# Exploring an antibody interface on an MqsR family toxin

The target is an MqsR family toxin from a type II toxin-antitoxin system of Lactobacillaceae, possibly a single domain of it.

Target sequence: MSCASQSTIKRFLIDFKKSLANGNWEIVQRREEYARLSMTPSAAKIILMELTPDDYVSGPENDRDRVGEFLWKFHKDGVLENDLYIKLKLIEDHAKVISFHETIYD

The binder is an antibody Fv, with a heavy chain (HC) and a light chain (LC).

Starting sequences: VH: QVQLQQSGAELVKPGASVKISCKASGVTFTNNYMNWVKQRPGKGLEWIGQINLKNGKTNYNGKFKGKATLTADKSSSTAYMQLSSLSSEDSAVYFCARLSLDTDVDGLDYWGQGTSVTVSS VL: DIQMTQTTSSLSASLGDRVTISCRASQDISYHVNWYQQKPDGTVKLLIYYAKDLYSGVPSRFSGSGSGTDYSLTISNLEQEDIATYFCQQDDYDPLTFGGGTKLEIK

The two are predicted to dock like this:
């Protein structure tokens, strides 16, 4: 299993955040999951802008349903009393938030 | 401006351990990863691993797991590498080199001067 | 692990020449390559990162190019101070790996 280097993770986040700042982004997850966090897209954007390489879990991983697209997974602790799982794509200049939901505790 | 000052040369016997220091100045210490690189004559450069200077999280080249241990001390702005169970193959120059977390530079932009370790019987 | 290969271990050129040092990765590394200069006294400096981005303070006669598995460092208008060994290094995947180096000598 390959693990992206810290430089590559940092480069991905820089490029992803540029797309966020330019307004070239979207949240693609189901509305029900997003609503459970009581979080606006603007609040989500703030959290995404604060991601660091330390939040990295895995990626790039092939999206088997979308050939040529890659998934990047992050885990952000302690956001408004929640731990978050975050799954992202960057397709050229377009940033997609595929998952943005609280961690399920056992 | 940014400087990485490493500890001096070491002459050690096989089986011993050595701890090399790398003191950083001119930067906010915690905004960096400290990398360690081995250079033997004729063998090029080998990446040993890195340590996140904010939280102490380490990542090692599997070749050096069990050989190298990376630590850091925020209060002295110093990173350390300990090499254990030294053998002749550990004789090399060892560099610390930083990766900036707060700039868009992907490479290792500041290097220490190197620390020579010689293992002799 | 990703192997980085610099097939030319030693290179001789004249002052004012243009030289190109090549580096090949064992897989596509998507521009995640850096170039370093190691002077004879052992000091190491970053020249180029992300395949083509010139590091601050590095003379513009240094440039990087390439894509996929094949990357190059070009030095135009060679100067005496360019006597050094040049290393490529990939930072796509851990572990970070270096090329074997190309030693540049001035005739």
């Amino acid at each position: 299993m390959s693990c992206a280097s810290q430089s590559t993770i940092k480069r991905f986040l820089i490029d992803f955040k540029k797309s966020l700042a330019n307004g070239n982004w979207e949240i693609v997850q189901r509305r029900e999951e997003y609503a459970r966090l009581s979080m606006t897209p603007s609040a989500a954007k703030i959290i995404l802008m604060e991601l660091t390489p330390d939040d990295y879990v895995s990626g790039p991983e092939n999206d088997r349903d979308r050939v040529g697209e890659f998934l990047w997974k992050f885990h952000k602790d302690g956001v408004l009393e929640n731990d978050l799982y975050i799954k992202l794509k960057l397709i050229e200049d377009h940033a997609k938030v595929i998952s943005f939901h609280e961690t399920i505790y056992d | 401006q940014v400087q990485l000052q490493q500890s001096g040369a070491e002459l050690v016997k096989p089986g011993a351990s050595v701890k090399i220091s790398c003191k950083a100045s001119g930067v906010t210490f915690t905004n960096n990863y400290m990398n360690w690189v081995k250079q033997r004559p004729g063998k090029g450069l080998e990446w040993i691993g890195q340590i996140n200077l904010k939280n102490g999280k380490t990542n090692y080249n599997g070749k050096f797991k069990g050989k190298a241990t990376l630590t850091a001390d925020k209060s002295s702005s110093t990173a350390y590498m300990q090499l254990s169970s030294l053998s002749s193959e550990d004789s090399a120059v060892y560099f610390c080199a930083r990766l900036s977390l707060d700039t868009d530079v992907d490479g290792l932009d500041y290097w220490g001067q190197g620390t020579s370790v010689t293992v002799s019987s | 692990d990703i192997q980085m290969t610099q097939t030319t271990s030693s290179l001789s050129a004249s002052l004012g020449d243009r030289v190109t040092i090549s580096c090949r990765a064992s897989q596509d590394i998507s521009y995640h390559v850096n170039w370093y200069q190691q002077k004879p006294d052992g000091t190491v400096k970053l020249l180029i990162y992300y395949a083509k981005d010139l590091y601050s303070g590095v003379p513009s006669r240094f440039s990087g190019s390439g894509s996929g598995t094949d990357y190059s460092l070009t030095i135009s208008n060679l100067e005496q101070e360019d006597i050094a060994t040049y290393f490529c290094q990939q930072d796509d995947y851990d572990p970070l790996t270096f090329g074997g180096g190309t030693k540049l000598e001035i005739k």

The target site comprises a loop from Ser2 to Ser5, the helical residues Gln6, Ser7, Thr8, Lys10, Arg11 and Ile14, and Pro53 and Asp54 in another helical stretch. Numbering is sequential along each chain. Binder residues carry HC or LC; all others are the target's.

Every structure and outcome here is computed, with no experiment to confirm it. Each round applies replacements to the template, the best design so far.

## Round 1: HC V105L, LC Y93R, LC D94E

The HC Val105 backbone hydrogen-bonds to Lys10. LC Tyr93 rests against Ser2, Cys3, Ala4 and Pro60, while LC Asp94 pairs backbones with Cys3 and touches Ser5. If built, would this variant beat the template?

Prediction: Probably not; they'd be even. The template stays.

HC Leu105 and LC Glu94 keep the backbone bonds, and LC Arg93 hydrogen-bonds to the Ser2 and Pro60 backbones. Losing the bond from HC Tyr33 to Asp54 may offset that gain.

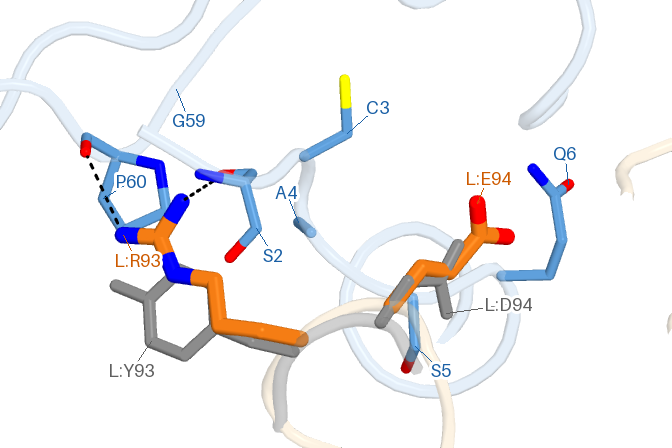
LC Y93R and D94E near Ser2, Cys3 and Pro60, with old side chains gray, new ones orange and target residues blue. Dashes in these pictures mark polar contacts in a single prediction; the text follows the consensus of the predictions, so the two can differ.

## Round 2: LC H32K, LC V33L

LC His32 hydrogen-bonds to Thr8 and lies against it and Arg11. LC Val33 has no steady target contact. Would swapping in this variant improve our hit?

Prediction: No, it's a lateral change, and the template stays.

LC Lys32 touches only Thr8, and LC Leu33 stays out of contact. A new bond from LC Asp91 to Ser5 may compensate.

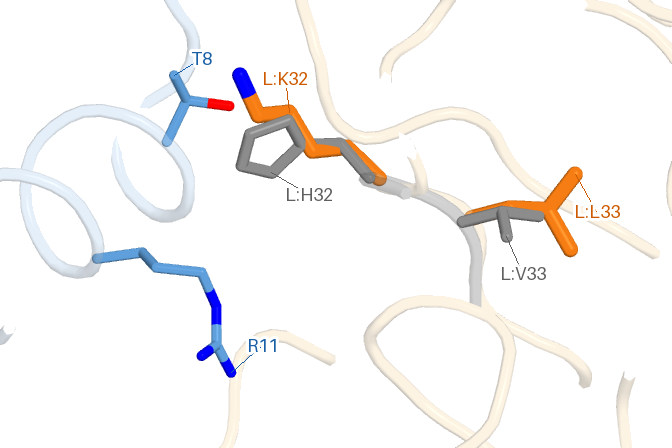
LC H32K and V33L with Thr8 and Arg11.

## Round 3: HC S100E, HC V105W

Both original residues hydrogen-bond to Lys10 through their backbones. How do these replacements affect affinity?

Prediction: Affinity decreases sharply, so both are dropped.

No reliable complex emerges. Added charge or bulk might distort CDR-H3, the loop presenting those backbones, but there are no contacts to check.

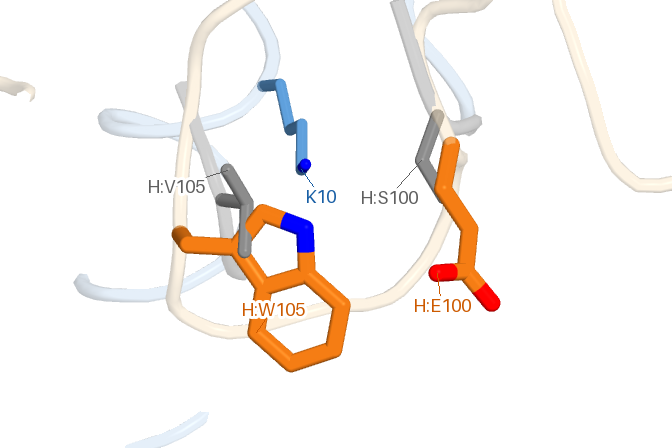
HC S100E and V105W with Lys10.

## Round 4: HC Y33A, LC Y50N

HC Tyr33 leans on Gln6 and hydrogen-bonds to it and Asp54. LC Tyr50 lies against Arg11. With these replacements, would the binder be poorer?

Prediction: Yes, plainly poorer. The template stands.

Neither smaller side chain holds a target contact. Losing the aromatic rings probably costs more than a new salt bridge from HC Asp106 to Lys10 repays.

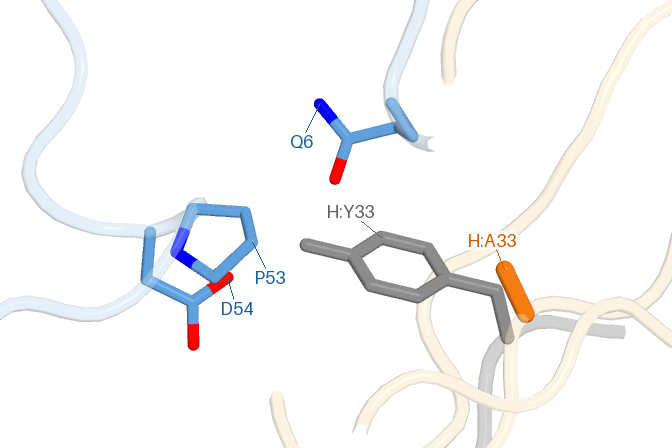
HC Y33A with Gln6, Pro53 and Asp54.

## Round 5: LC Y49W, LC D94G

LC Tyr49, a framework residue, grazes Arg11. LC Asp94 pairs with the Cys3 backbone and touches Ser5. Would this variant outdo the template?

Prediction: Probably not; it would fall far short and is discarded.

Its placement on the target is uncertain. Glycine could loosen CDR-L3, or tryptophan could crowd its neighbors.

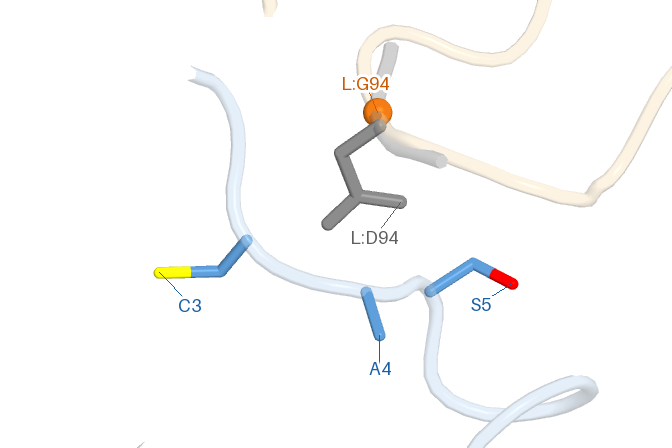
LC D94G with Cys3, Ala4 and Ser5.

## Round 6: HC N55S, LC D53P, LC D92Y

HC Asn55 hydrogen-bonds to Asp54, and LC Asp53 brushes Arg11. The LC Asp92 backbone bonds to Ser5 and Thr8. Would adopting this variant improve our hit?

Prediction: No, it's a sideways step. Nothing carries forward.

HC Ser55 still bonds to Asp54, while LC Pro53 makes no lasting contact. LC Tyr92 keeps the backbone bonds and settles against Thr8, suggesting that this position tolerates different side chains.

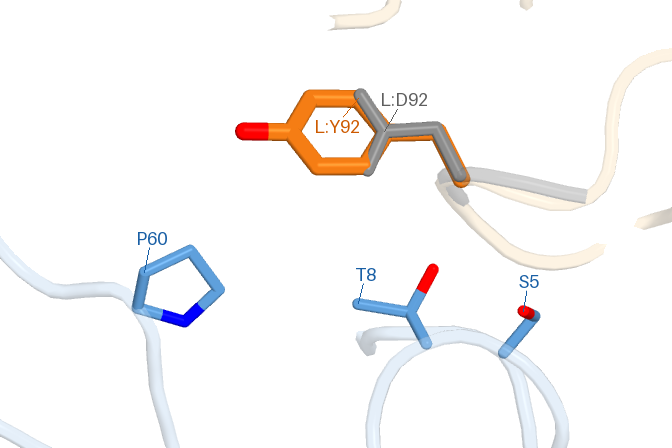
LC D92Y with Ser5, Thr8 and Pro60.

## Round 7: HC L101I, HC V105I, LC D94Y

HC Leu101 grazes Lys10. The backbones of HC Val105 and LC Asp94 bond to Lys10 and Cys3, respectively. What happens to affinity?

Prediction: Affinity drops steeply, and the template stays.

No trustworthy pose is available to explain why. The isoleucines look conservative, making LC Tyr94 a suspect, but small changes can also reshape a loop.

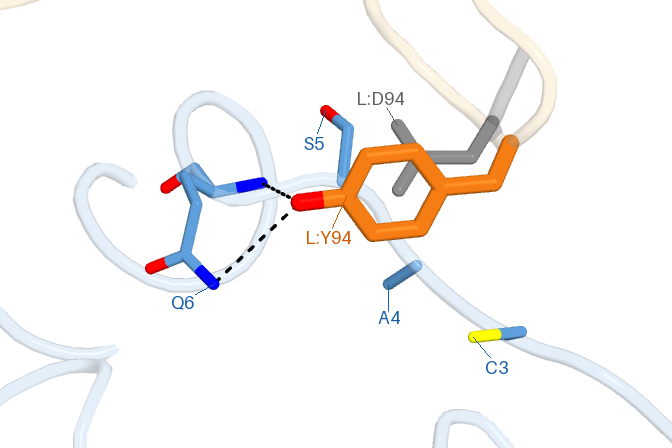
LC D94Y with Cys3, Ala4, Ser5 and Gln6.

## Round 8: HC S100N, LC H32K

The HC Ser100 backbone bonds to Lys10, and LC His32 contacts Thr8 and Arg11. Suppose both are replaced: is the binder poorer?

Prediction: No, a better one. This becomes the template.

HC Asn100 keeps the backbone bond, and LC Lys32 touches Thr8. HC Asp106 gains a salt bridge with Lys10 and LC Asp91 a bond to Ser5, though some Gln6 contacts fade. LC H32K brought no gain in round 2, so HC Asn100 may help by reshaping its loop, but it is never tested alone.

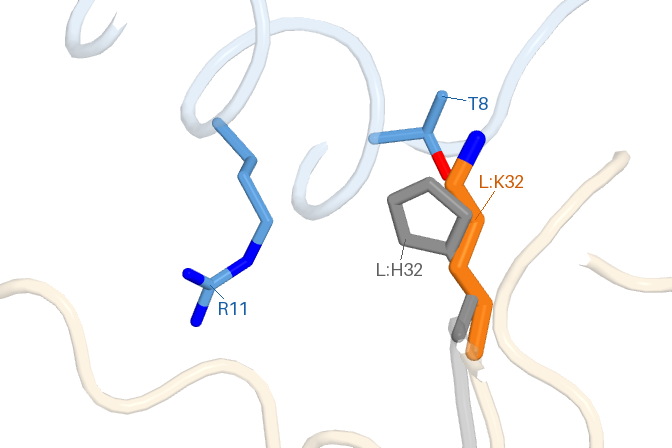
LC H32K with Thr8 and Arg11.

## Round 9: LC K32V, LC L96A

LC Lys32 rests on Thr8, and LC Leu96 brushes Ser5. Once built, would this variant bind better than the template?

Prediction: Probably not; it would trail by far. Both replacements are dropped.

LC Val32 touches Ser7 instead, and LC Ala96 loses contact. HC Asp106 leaves Ser7, and LC Asp91 loses its side-chain bond to Ser5. The shorter side chains may let the binder shift unfavorably.

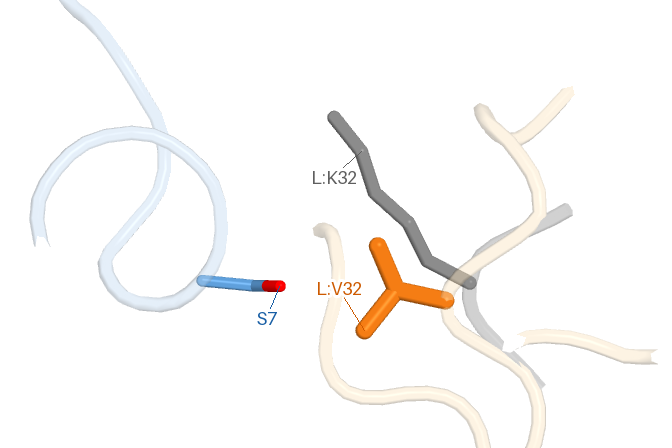
LC K32V with Ser7, the old binder laid onto the new pose.

## Round 10: HC L99T, LC D91N, LC D94Y

HC Leu99 lightly contacts Gln6, Ser7 and Lys10. LC Asp91 bonds to Ser5 and Ser7 by its side chain, and to Ser5 and Thr8 by its backbone. LC Asp94 pairs with Cys3. Would this swap improve our hit?

Prediction: No, a large setback. The template stays.

HC Thr99 loses contact, LC Asn91 keeps only the backbone bonds, and HC Asn100 releases Lys10. LC Tyr94 spreads across Cys3 to Gln6, apparently without making up for this. Serine hydroxyls may prefer a carboxylate partner to an amide.

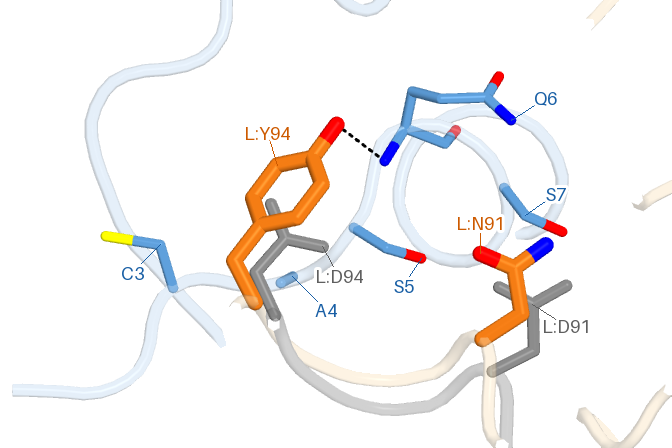
LC D94Y and D91N with the stretch from Cys3 to Ser7.

## Round 11: HC Y33A, LC D91Q

HC Tyr33 touches Gln6 and bonds to Asp54. LC Asp91 bonds to Ser5, Ser7 and Thr8. How does affinity respond?

Prediction: Affinity decreases greatly, and the variant is discarded.

The complex cannot be placed with confidence. Plausibly, weakening anchors on both chains leaves too little to orient the binder.

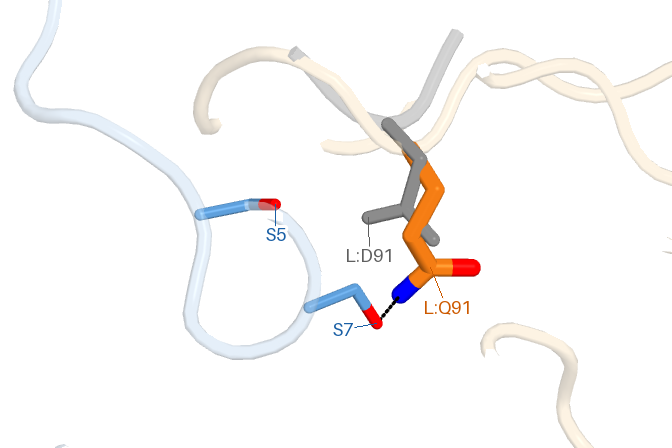
LC D91Q with Ser5 and Ser7.

## Round 12: HC Q50Y, LC V33L, LC D92L

HC Gln50 just reaches Gln6, and LC Val33 is out of contact. The LC Asp92 backbone bonds to Ser5 and Thr8. Would these replacements make a poorer binder?

Prediction: No, a stronger one. All three enter the template.

HC Tyr50 sits against Gln6, LC Leu92 preserves the backbone bonds, and LC Leu33 remains out of contact. HC Asn35 now bonds to Gln6, and HC Tyr33 gains Pro53 and the Asp54 backbone. A snugger fit around Gln6 may outweigh bonds lost at Ser5 and Ser7, though no replacement can be credited alone.

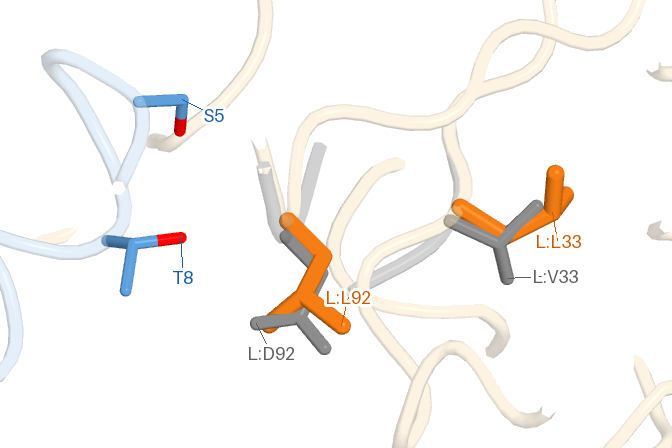
LC D92L and V33L with Ser5 and Thr8.

## Round 13: HC K57R, HC D106Q, LC Y93F

HC Lys57 lies against Asp54 and bonds to its backbone. HC Asp106 touches Ser7 and forms salt bridges with Lys10 and Arg11. LC Tyr93 covers Cys3 and Ala4. Would this variant beat the template?

Prediction: Probably not; they'd be level. The template stays.

HC Arg57 loses the hydrogen bond and HC Gln106 the salt bridges. LC Phe93 adds Ser2, and new bonds form to Ser5 and Ser7. Those gains may compensate, or the salt bridges may contribute little.

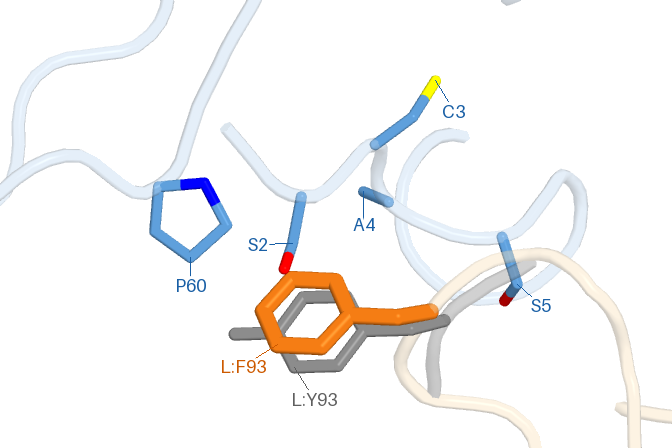
LC Y93F with Ser2, Cys3 and Ala4.

## Round 14: HC Y33N, LC D94S

HC Tyr33 spans Gln6, Pro53 and Asp54, hydrogen-bonding to the last. LC Asp94 pairs backbones with Cys3. Would switching to this variant improve our hit?

Prediction: No, a plain setback. Neither replacement is kept.

LC Ser94 retains the pairing, but HC Asn33 only bonds to Gln6. Asparagine seems too short to bridge the two helical stretches as tyrosine does.

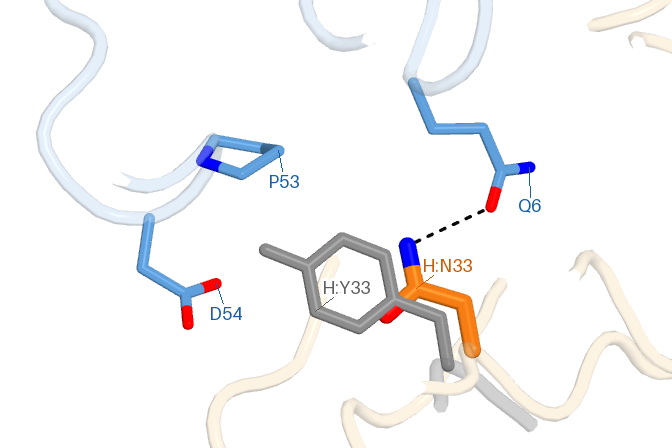
HC Y33N with Gln6, Pro53 and Asp54.

## Round 15: HC N55Y, HC G107A

HC Asn55 hydrogen-bonds to Asp54, while HC Gly107 has no steady target contact. What do these replacements do to affinity?

Prediction: Affinity increases, and both join the template.

HC Tyr55 merely grazes Asp54, and HC Ala107 stays out of contact, so the gain looks indirect. HC Asp104 forms a salt bridge with Arg11, HC Leu99 and HC Asp106 close on Lys10, and LC Lys32 no longer sits near the like-charged Arg11. Alanine may stiffen CDR-H3, although its effect is not isolated.

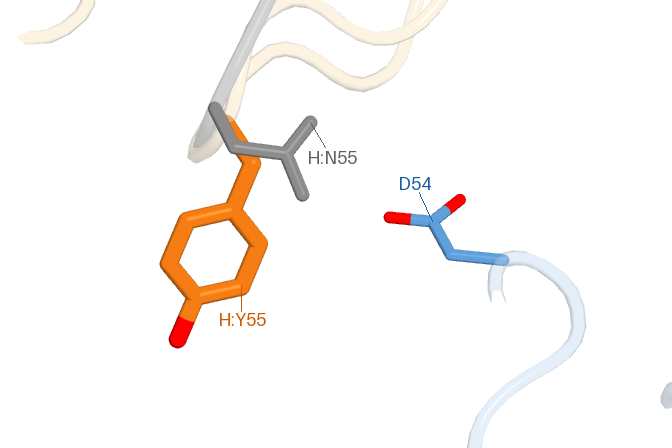
HC N55Y with Asp54.

## Round 16: HC Y33D, HC L101Q

HC Tyr33 contacts Gln6 and Pro53 and bonds to Asp54. HC Leu101 rests on Pro53. With both replaced, is the binder poorer?

Prediction: Yes, much poorer. The template stands.

HC Gln101 still touches Pro53. HC Asp33 bonds to Gln6 but puts negative charge beside Asp54, probably adding repulsion to the loss of the ring. The bond from HC Asn35 to Gln6 also disappears.

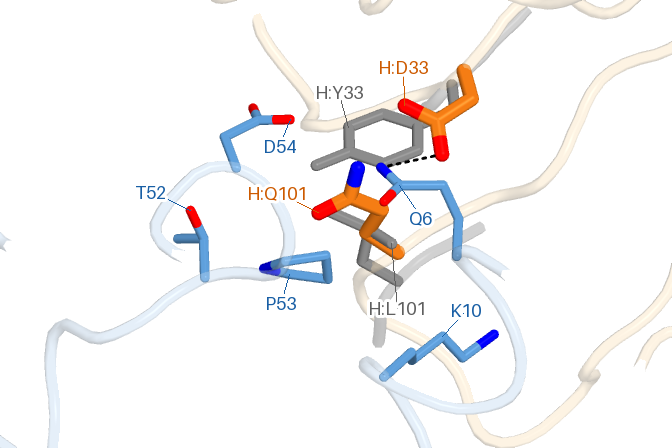
HC Y33D and L101Q with Gln6, Pro53 and Asp54.

## Round 17: HC N35S, HC L99D, LC D94H

HC Asn35 bonds to Gln6, HC Leu99 nestles against Gln6, Ser7 and Lys10, and LC Asp94 pairs with Cys3. If made, would this variant surpass the template?

Prediction: Probably not; it would fall far behind and is dropped.

No dependable pose results. Putting a charge in leucine's enclosed position could be costly, but either other replacement may share the blame.

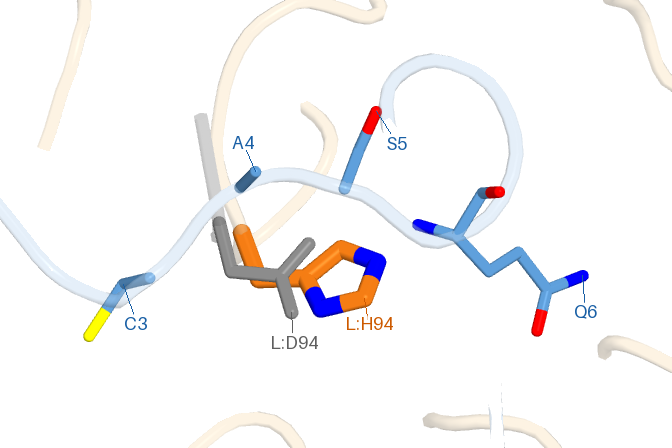
LC D94H with Cys3, Ala4, Ser5 and Gln6.

## Round 18: HC L53T, HC T103Q

HC Leu53 has no steady target contact. The HC Thr103 backbone bonds to Lys10 and Arg11. Would this swap improve our hit?

Prediction: No, it's a lateral change. The template stays.

HC Thr53 remains out of contact, and HC Gln103 keeps the Lys10 bond. The lost Arg11 bond and reduced packing at Pro53 and Lys10 apparently matter little.

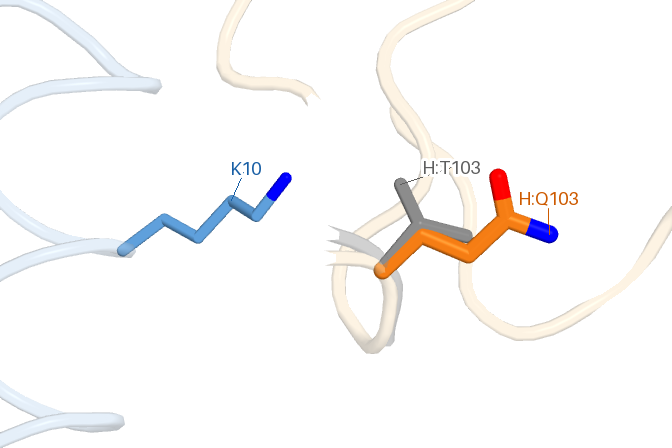
HC T103Q with Lys10.

## What this target wants

The best design, from round 15, carries HC Q50Y, N55Y, S100N and G107A with LC H32K, V33L and D92L. It is predicted to bind far better than the start, with moderate confidence in the modelled interface.

Final sequences: VH: QVQLQQSGAELVKPGASVKISCKASGVTFTNNYMNWVKQRPGKGLEWIGYINLKYGKTNYNGKFKGKATLTADKSSSTAYMQLSSLSSEDSAVYFCARLNLDTDVDALDYWGQGTSVTVSS VL: DIQMTQTTSSLSASLGDRVTISCRASQDISYKLNWYQQKPDGTVKLLIYYAKDLYSGVPSRFSGSGSGTDYSLTISNLEQEDIATYFCQQDLYDPLTFGGGTKLEIK

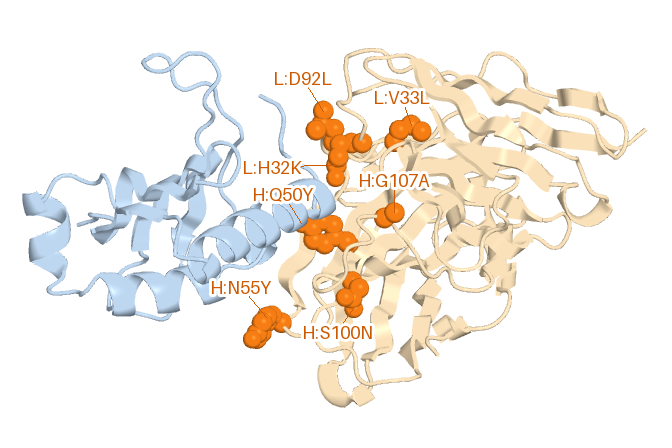
The whole final complex, target pale blue and binder pale orange, with side chains that differ from the start as orange spheres.

The predictions favor a tyrosine at HC 33 bridging Gln6, Pro53 and Asp54. Around Gln6 they favor aromatic HC Tyr50, hydrogen-bonding HC Asn35 and hydrophobic HC Leu99, while HC Asn52 and HC Lys57 offer hydrogen bonds to Asp54.

Lys10 and Arg11 are met by CDR-H3 backbone groups and by HC Asp104 and HC Asp106, though the latter's charge appears dispensable in one combination. Along Ser2 to Thr8, the predictions favor aspartate at LC 91, an acidic residue at LC 94, long LC Lys32 beside Thr8, and intact CDR-L3 backbone pairing. LC 92 and LC 93 accept varied side chains.

The predictions disfavor small or acidic residues at HC 33, polar ones at HC 99, amides at LC 91 and loss of the acid at LC 94. Each of these is tested alongside other replacements, so they are patterns rather than isolated effects.